The target is a MYB transcription factor from malvids, possibly just one domain of it. Its site spans helical surfaces and neighbouring loops, and the binder is an antibody Fv.

Target: MGAPKQKWTQEEESALKSGVIKHGPGKWRTILKDPEFSGVLYLRSNVDLKDKWRNMSVMANGWGSREKSRKCGCDLWTPSFF

Starting design: VH: EVQLVESGGGLVQPGGSLRLSCAASGFIFDIYHMHWVRQAPGKGLEWVGWIYTYEGLTDYADSVKGRFTISADTSKNTAYLQMNSLRAEDTAVYYCARSDMGLNYWGQGTLVTVSS VL: DIQMTQSPSSLSASVGDRVTITCRASQDIKISLAWYQQKPGKAPKLLIYSADNLKSGVPSRFSGSGSGTDFTLTISSLQPEDFATYYCQQSYSGTYTFGQGTKVEIK

A model of the two together, with the target as the first chain:
Amino acid sequence: MGAPKQKWTQEEESALKSGVIKHGPGKWRTILKDPEFSGVLYLRSNVDLKDKWRNMSVMANGWGSREKSRKCGCDLWTPSFF
Amino acid sequence: EVQLVESGGGLVQPGGSLRLSCAASGFIFDIYHMHWVRQAPGKGLEWVGWIYTYEGLTDYADSVKGRFTISADTSKNTAYLQMNSLRAEDTAVYYCARSDMGLNYWGQGTLVTVSS
Amino acid sequence: DIQMTQSPSSLSASVGDRVTITCRASQDIKISLAWYQQKPGKAPKLLIYSADNLKSGVPSRFSGSGSGTDFTLTISSLQPEDFATYYCQQSYSGTYTFGQGTKVEIK
């Protein structure tokens, strides 16, 4: 009896974005273990983060999801090729 | 309702030891990082360390490494700070806090005074 | 360790003033920066996380900005209840650090 898939909260989405900015895309286990994010993301798996990031990146393509984030001045790279 | 309650503070001599407790309620204890933060009288905040019981991980500020140990008892929903080889500069109010995005929930603090 | 340096150490301002507090990190911390308010005798209260995200329930007169090494907390119209000490804190490394604090006094 598996748990139903829950909608992502704004707090969870913020944690994923911040986690990718901090650790890079593809570092899902590292993000999930980070003190900053682990509690907020406790319902989520590596696969959940990967899938959500891909979905958020697709939705953001019209404003340049692969360009530097204004918040961090870093290059955001999605793992979309996997 | 999330609650954190520190206890175990008091007066201790230099070189002594003391164990602080942080009793937690209102959340699933072992899925969050629990932090200790201290504040010397009239001074700023200083992070001490954290524990993540789900993965059995801890980390510490350089100022306390080797002297302080953070542990937890998940059956009691309680984190502990074991302080050894105490020094006068360890005199502070000790807070426990739960991290979410940021250190979002704090206890009331417990005072540790290290003095002859 | 990543050092966090706040400016100013203290300030006095009138109700209604715009107050700006800065925090500088000794290295690039991306957006891993939080702001806290602490009133005398109380535990700190989280205001802002991830540089510019306002915590639920915090008045909208508080805002954060910056990335990398330079960060700012702004109070757009200072209120009497904003008399407090403010701290920045980095969470970029596994070992967190706080700035030294900025005491805001109401004239």

Numbering is sequential along each chain. The site comprises target Q10 to K22 at intervals, P35 to V40, and Y42. All structures and effects on binding come from computation, not experiment. Each trial mutates the reference, the best design so far.

## Trial 1

Light-chain Y96G removes a CDR-L3 ring that grazes target P35 and E36. For this variant, predicted affinity relative to the reference falls. No reliable pose emerges, so the cause is uncertain, but the ring may support the loop in a way flexible glycine cannot.

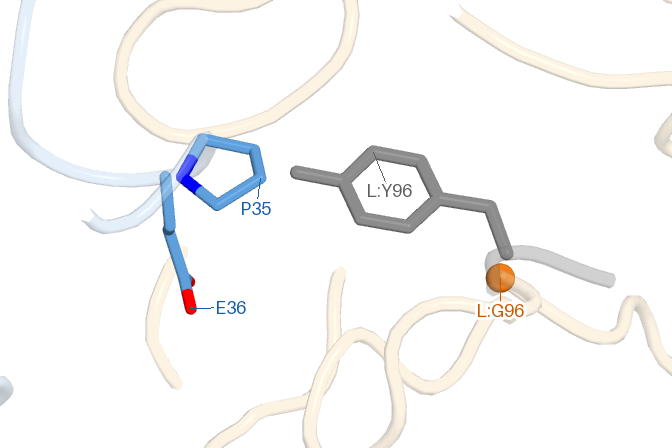
Light-chain Y96G near target P35 and E36, with the old side chain gray, the new residue orange and the target blue. Throughout, dashed lines are the polar contacts of just the one model drawn; the text counts only contacts that most of the models share.

## Trial 2

Heavy-chain M101L alters a CDR-H3 residue resting on target A15, F37 and V40, while light-chain K30Y alters a CDR-L1 residue against target I21. Modelled binding deteriorates. Both keep those partners, and leucine adds target E11 and a backbone hydrogen bond with target E36. The contacts do not explain the loss.

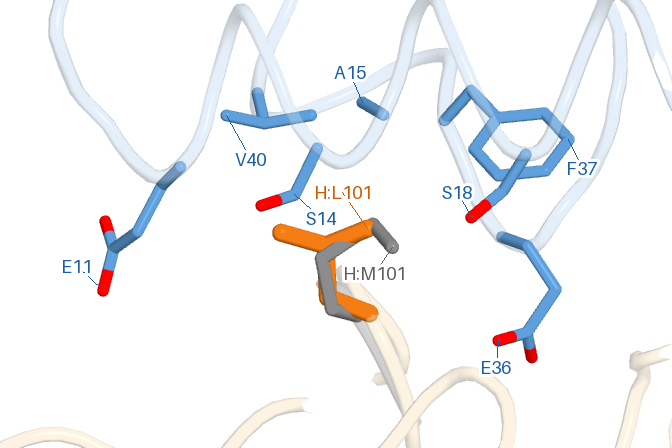
Heavy-chain M101L among target E11, A15, E36, F37 and V40.

## Trial 3

Heavy-chain H35R replaces a CDR-H1 histidine that brushes target P35, and light-chain K30M replaces the lysine against target I21. Together they give a compromised predicted affinity. The pose is too uncertain to read, and neither mutation can be singled out.

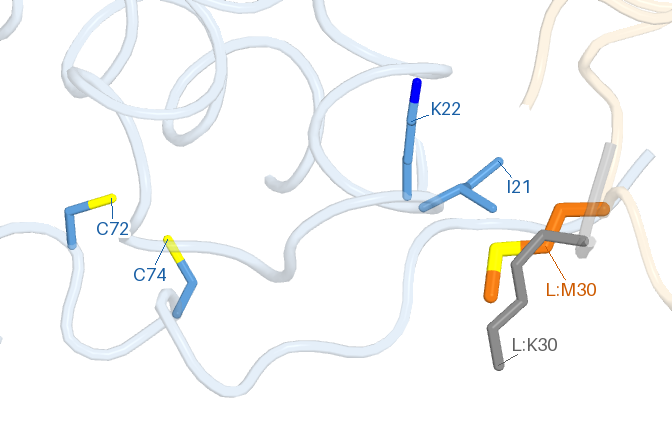
Light-chain K30M with target I21, K22, C72 and C74.

## Trial 4

Heavy-chain Y52H changes a CDR-H2 tyrosine lying against target S38. Predicted binding is higher, and this becomes the reference. Histidine makes no consistent target contact, so the gain has no clear explanation. Perhaps a smaller ring fits more easily here.

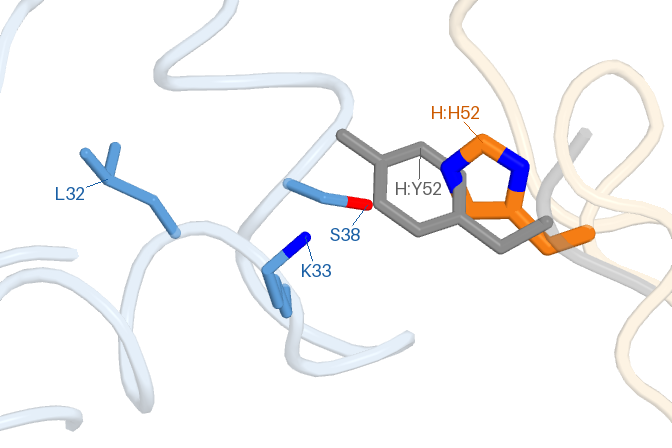
Heavy-chain Y52H with target L32, K33 and S38.

## Trial 5

Heavy-chain Y32K replaces a CDR-H1 ring resting on target G39. The change increases computed affinity and is carried forward. Lysine hydrogen-bonds to the G39 backbone, suggesting that a flexible donor suits this spot better than a ring.

Elsewhere, light-chain S32 gains a hydrogen bond to target E36 and light-chain S50 loses one to target S18. Heavy-chain M101 reaches target E11, and heavy-chain D100 comes close to that same acid.

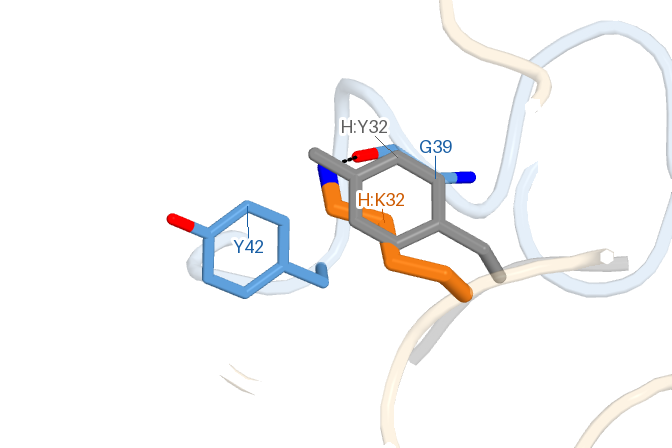
Heavy-chain Y32K with target G39 and Y42.

## Trial 6

Heavy-chain D100K reverses the CDR-H3 charge beside target E11. Light-chain Y92F removes the hydroxyl from a CDR-L3 residue that lies against target K22 and hydrogen-bonds to it through its own backbone. Predicted affinity falls.

The new lysine forms a salt bridge with E11 and phenylalanine keeps both K22 contacts, but heavy-chain K32 trades its bond to target G39 for packing against target Y42. That trade may outweigh the salt bridge, though neither mutation is isolated.

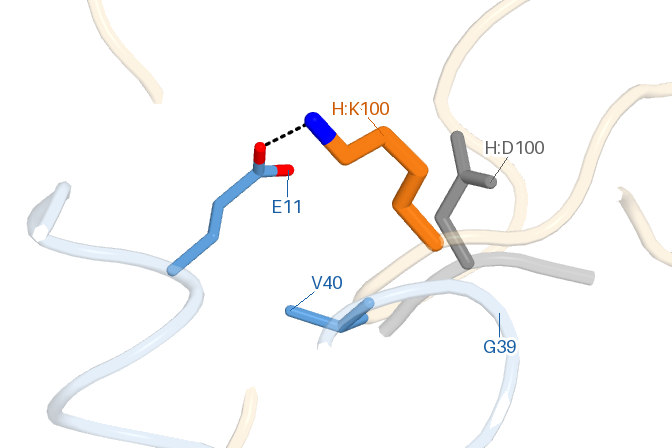
Heavy-chain D100K with target E11, G39 and V40.

## Trial 7

Heavy-chain M101Q puts an amide in place of the methionine contacting target E11, A15, F37 and V40. Modelled binding deteriorates. Glutamine hydrogen-bonds with the target backbone at A15 and E36 but leaves E11 and V40. Light-chain S32 and N53 also lose hydrogen bonds, while light-chain S50 regains one. This largely nonpolar patch probably prefers methionine's flexible, greasy side chain.

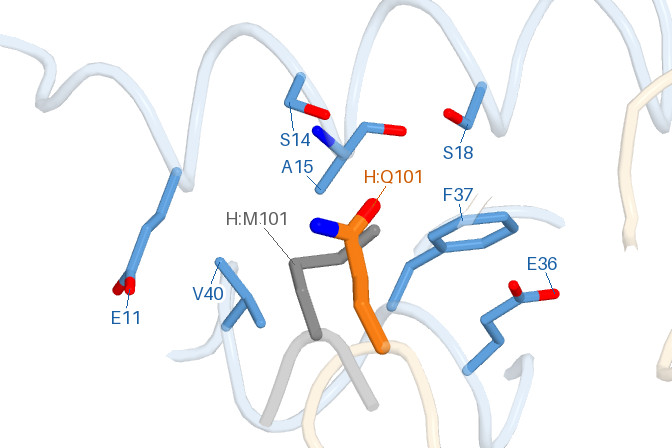
Heavy-chain M101Q among target E11, A15, E36, F37 and V40.

## Trial 8

Light-chain N53T/S91R changes two hydrogen-bonding residues: N53 in CDR-L2 bonds to target S14, and S91 in CDR-L3 bonds to target E36 and, through its backbone, to target K22. The pair gives an improved predicted affinity and joins the reference.

Those bonds disappear. Threonine rests on target Q10, arginine lies against E36, and light-chain framework Y49 meets target E11. Broader packing and a positive charge near E36 may help, although no salt bridge appears and the credit cannot be divided.

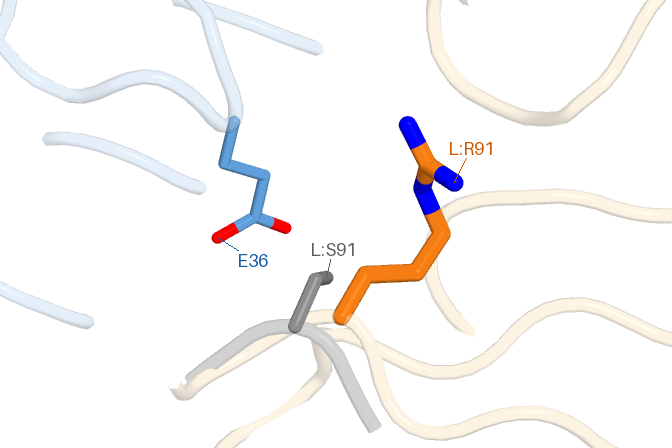
Light-chain S91R beside target E36.

## Trial 9

Heavy-chain D100Y and light-chain R91Y place rings at the positions beside target E11 and E36, respectively. Predicted binding is much lower. No dependable pose results, leaving crowding or loss of the arginine's charge as guesses only.

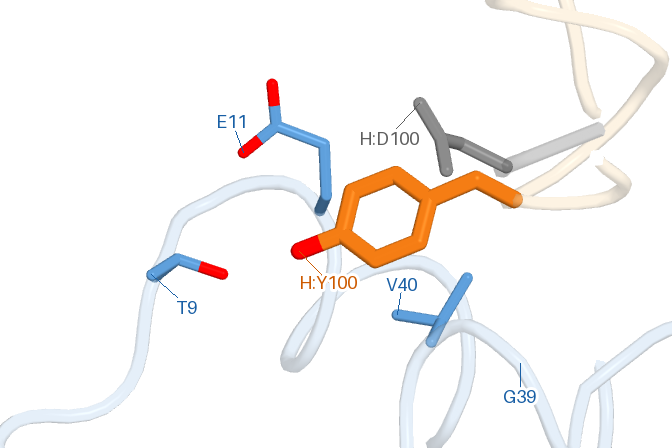
Heavy-chain D100Y with target T9, E11, G39 and V40.

## Trial 10

Heavy-chain H33Q changes a CDR-H1 residue resting on target P35, and light-chain S50Y enlarges a CDR-L2 serine now hydrogen-bonded to target S14. The combination decreases computed affinity.

Glutamine adds a bond to the P35 backbone, and tyrosine spreads over target S14, A15, S18, E36 and F37. Heavy-chain M101 meanwhile loses A15 and F37, suggesting that the ring competes for its patch, though the two mutations are not separated.

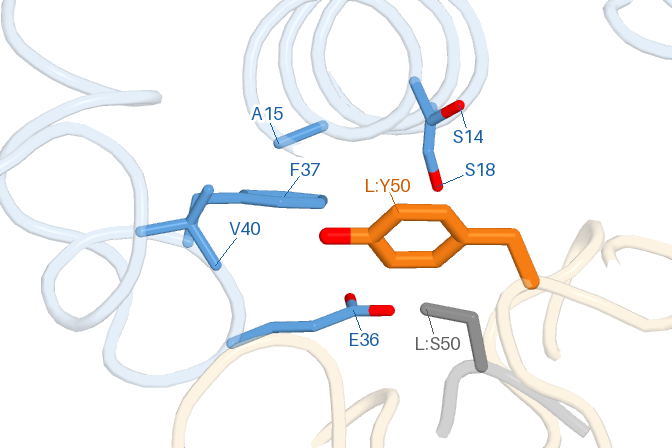
Light-chain S50Y among target S14, A15, S18, E36 and F37.

## Trial 11

Heavy-chain K32Y restores the original tyrosine where lysine bonds to the target G39 backbone. Predicted affinity relative to the reference falls. The ring again simply rests on G39. This mirrors trial 5 in a different background and supports the value of the hydrogen bond.

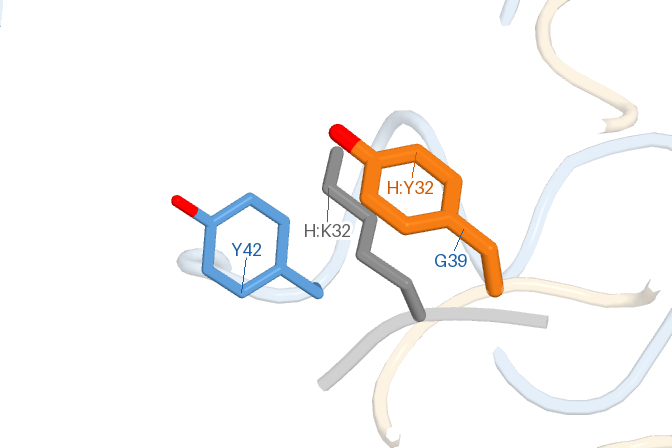
Heavy-chain K32Y with target G39 and Y42.

## Trial 12

Heavy-chain N104L alters a CDR-H3 residue at the fringe of target E11. Modelled binding remains comparable, and the reference keeps asparagine. Leucine also only skims E11, so this position probably contributes little.

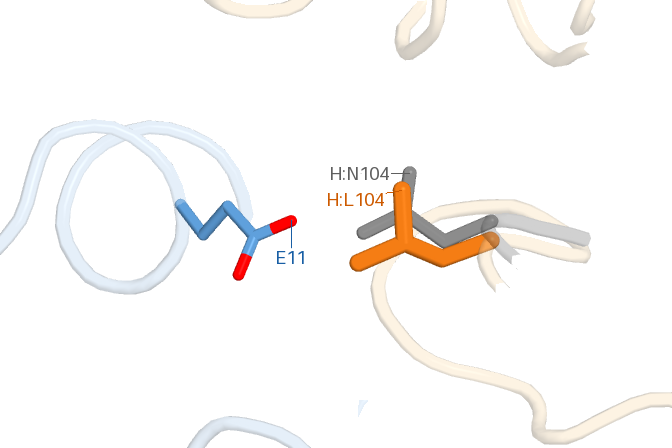
Heavy-chain N104L near target E11.

## Trial 13

Light-chain S50D/Y92F changes the serine bonded to target S14 and the tyrosine against target K22. The pair gives a compromised predicted affinity. Phenylalanine keeps the K22 contacts, while aspartate bonds to target S18 and sits near the like charge of target E36. Repulsion is plausible, but Y92F also appears in trial 6 and may share the cost.

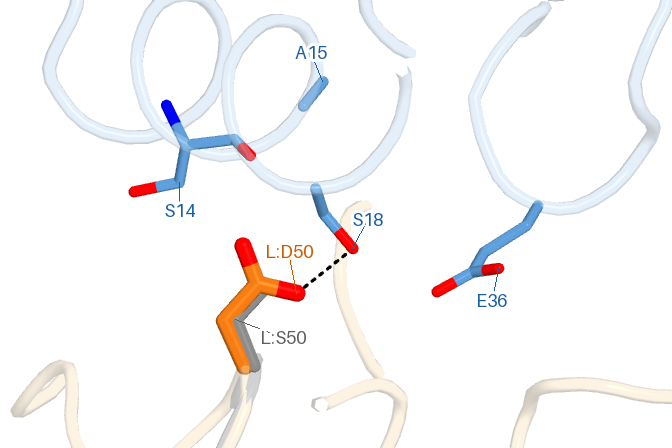
Light-chain S50D with target S14, A15, S18 and E36, the old binder laid onto the new pose.

## Trial 14

Light-chain Y92V swaps the ring against target K22 for a short, branched side chain. Predicted binding is lower. Both the backbone hydrogen bond and the packing persist, so the contacts alone do not show why. Valine presumably covers less of the lysine's long side chain.

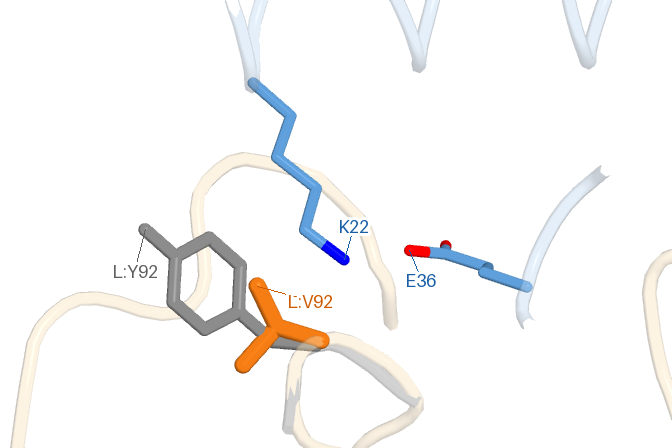
Light-chain Y92V with target K22 and E36.

## Trial 15

Light-chain Y92R replaces the same ring against target K22 with a long, basic side chain. The change sharply decreases computed affinity. The backbone bond and packing remain, but two positive charges now sit close together. Repulsion on top of the lost ring would explain a larger drop than with valine.

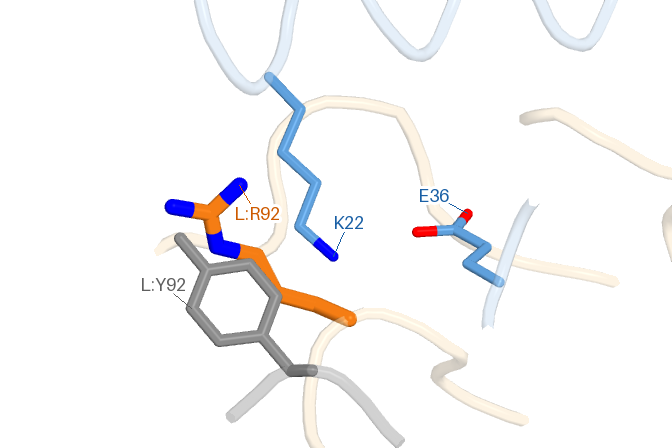
Light-chain Y92R with target K22 and E36.

## The resulting design

The best design comes from trial 8 and carries heavy-chain Y32K/Y52H and light-chain N53T/S91R. Its predicted binding is far better than the starting design's, and its interface is modelled with confidence.

Final design: VH: EVQLVESGGGLVQPGGSLRLSCAASGFIFDIKHMHWVRQAPGKGLEWVGWIHTYEGLTDYADSVKGRFTISADTSKNTAYLQMNSLRAEDTAVYYCARSDMGLNYWGQGTLVTVSS VL: DIQMTQSPSSLSASVGDRVTITCRASQDIKISLAWYQQKPGKAPKLLIYSADTLKSGVPSRFSGSGSGTDFTLTISSLQPEDFATYYCQQRYSGTYTFGQGTKVEIK

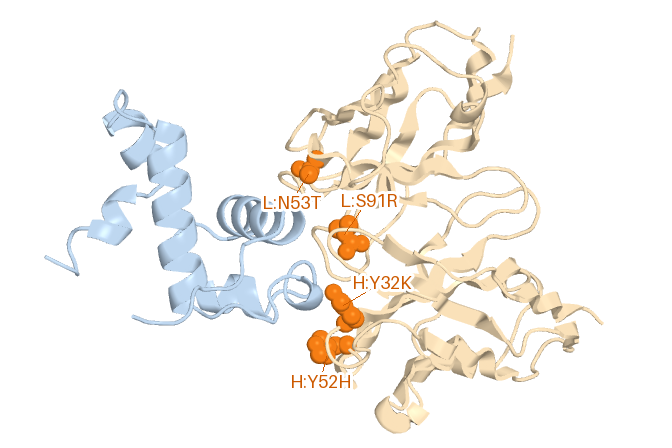
The whole complex, with the target pale blue, the binder pale orange and side chains that differ from the start as orange spheres.

## What this target wants

On the heavy chain, the predictions favor methionine at 101 over target A15, F37 and V40, a lysine at 32 reaching the target G39 backbone, and histidine over tyrosine at 52. Heavy-chain H33 and W50 cover target P35, and heavy-chain I31 meets target Y42.

On the light chain, they favor tyrosine at 92 against target K22, tyrosine at 96 bonding to the target E36 backbone, and the pairing of T53 by target Q10 with R91 by target E36. Light-chain K30 and I31 cover target I21, and a small, neutral serine at 50 appears to suit target S14.

The predictions argue against glutamine at heavy-chain 101, glycine at light-chain 96, and valine or especially arginine at light-chain 92. Bulk or negative charge at light-chain 50 is also suspect, though only tested in pairs. Extra contacts, even a salt bridge to target E11, need not improve predicted binding when existing ones are displaced.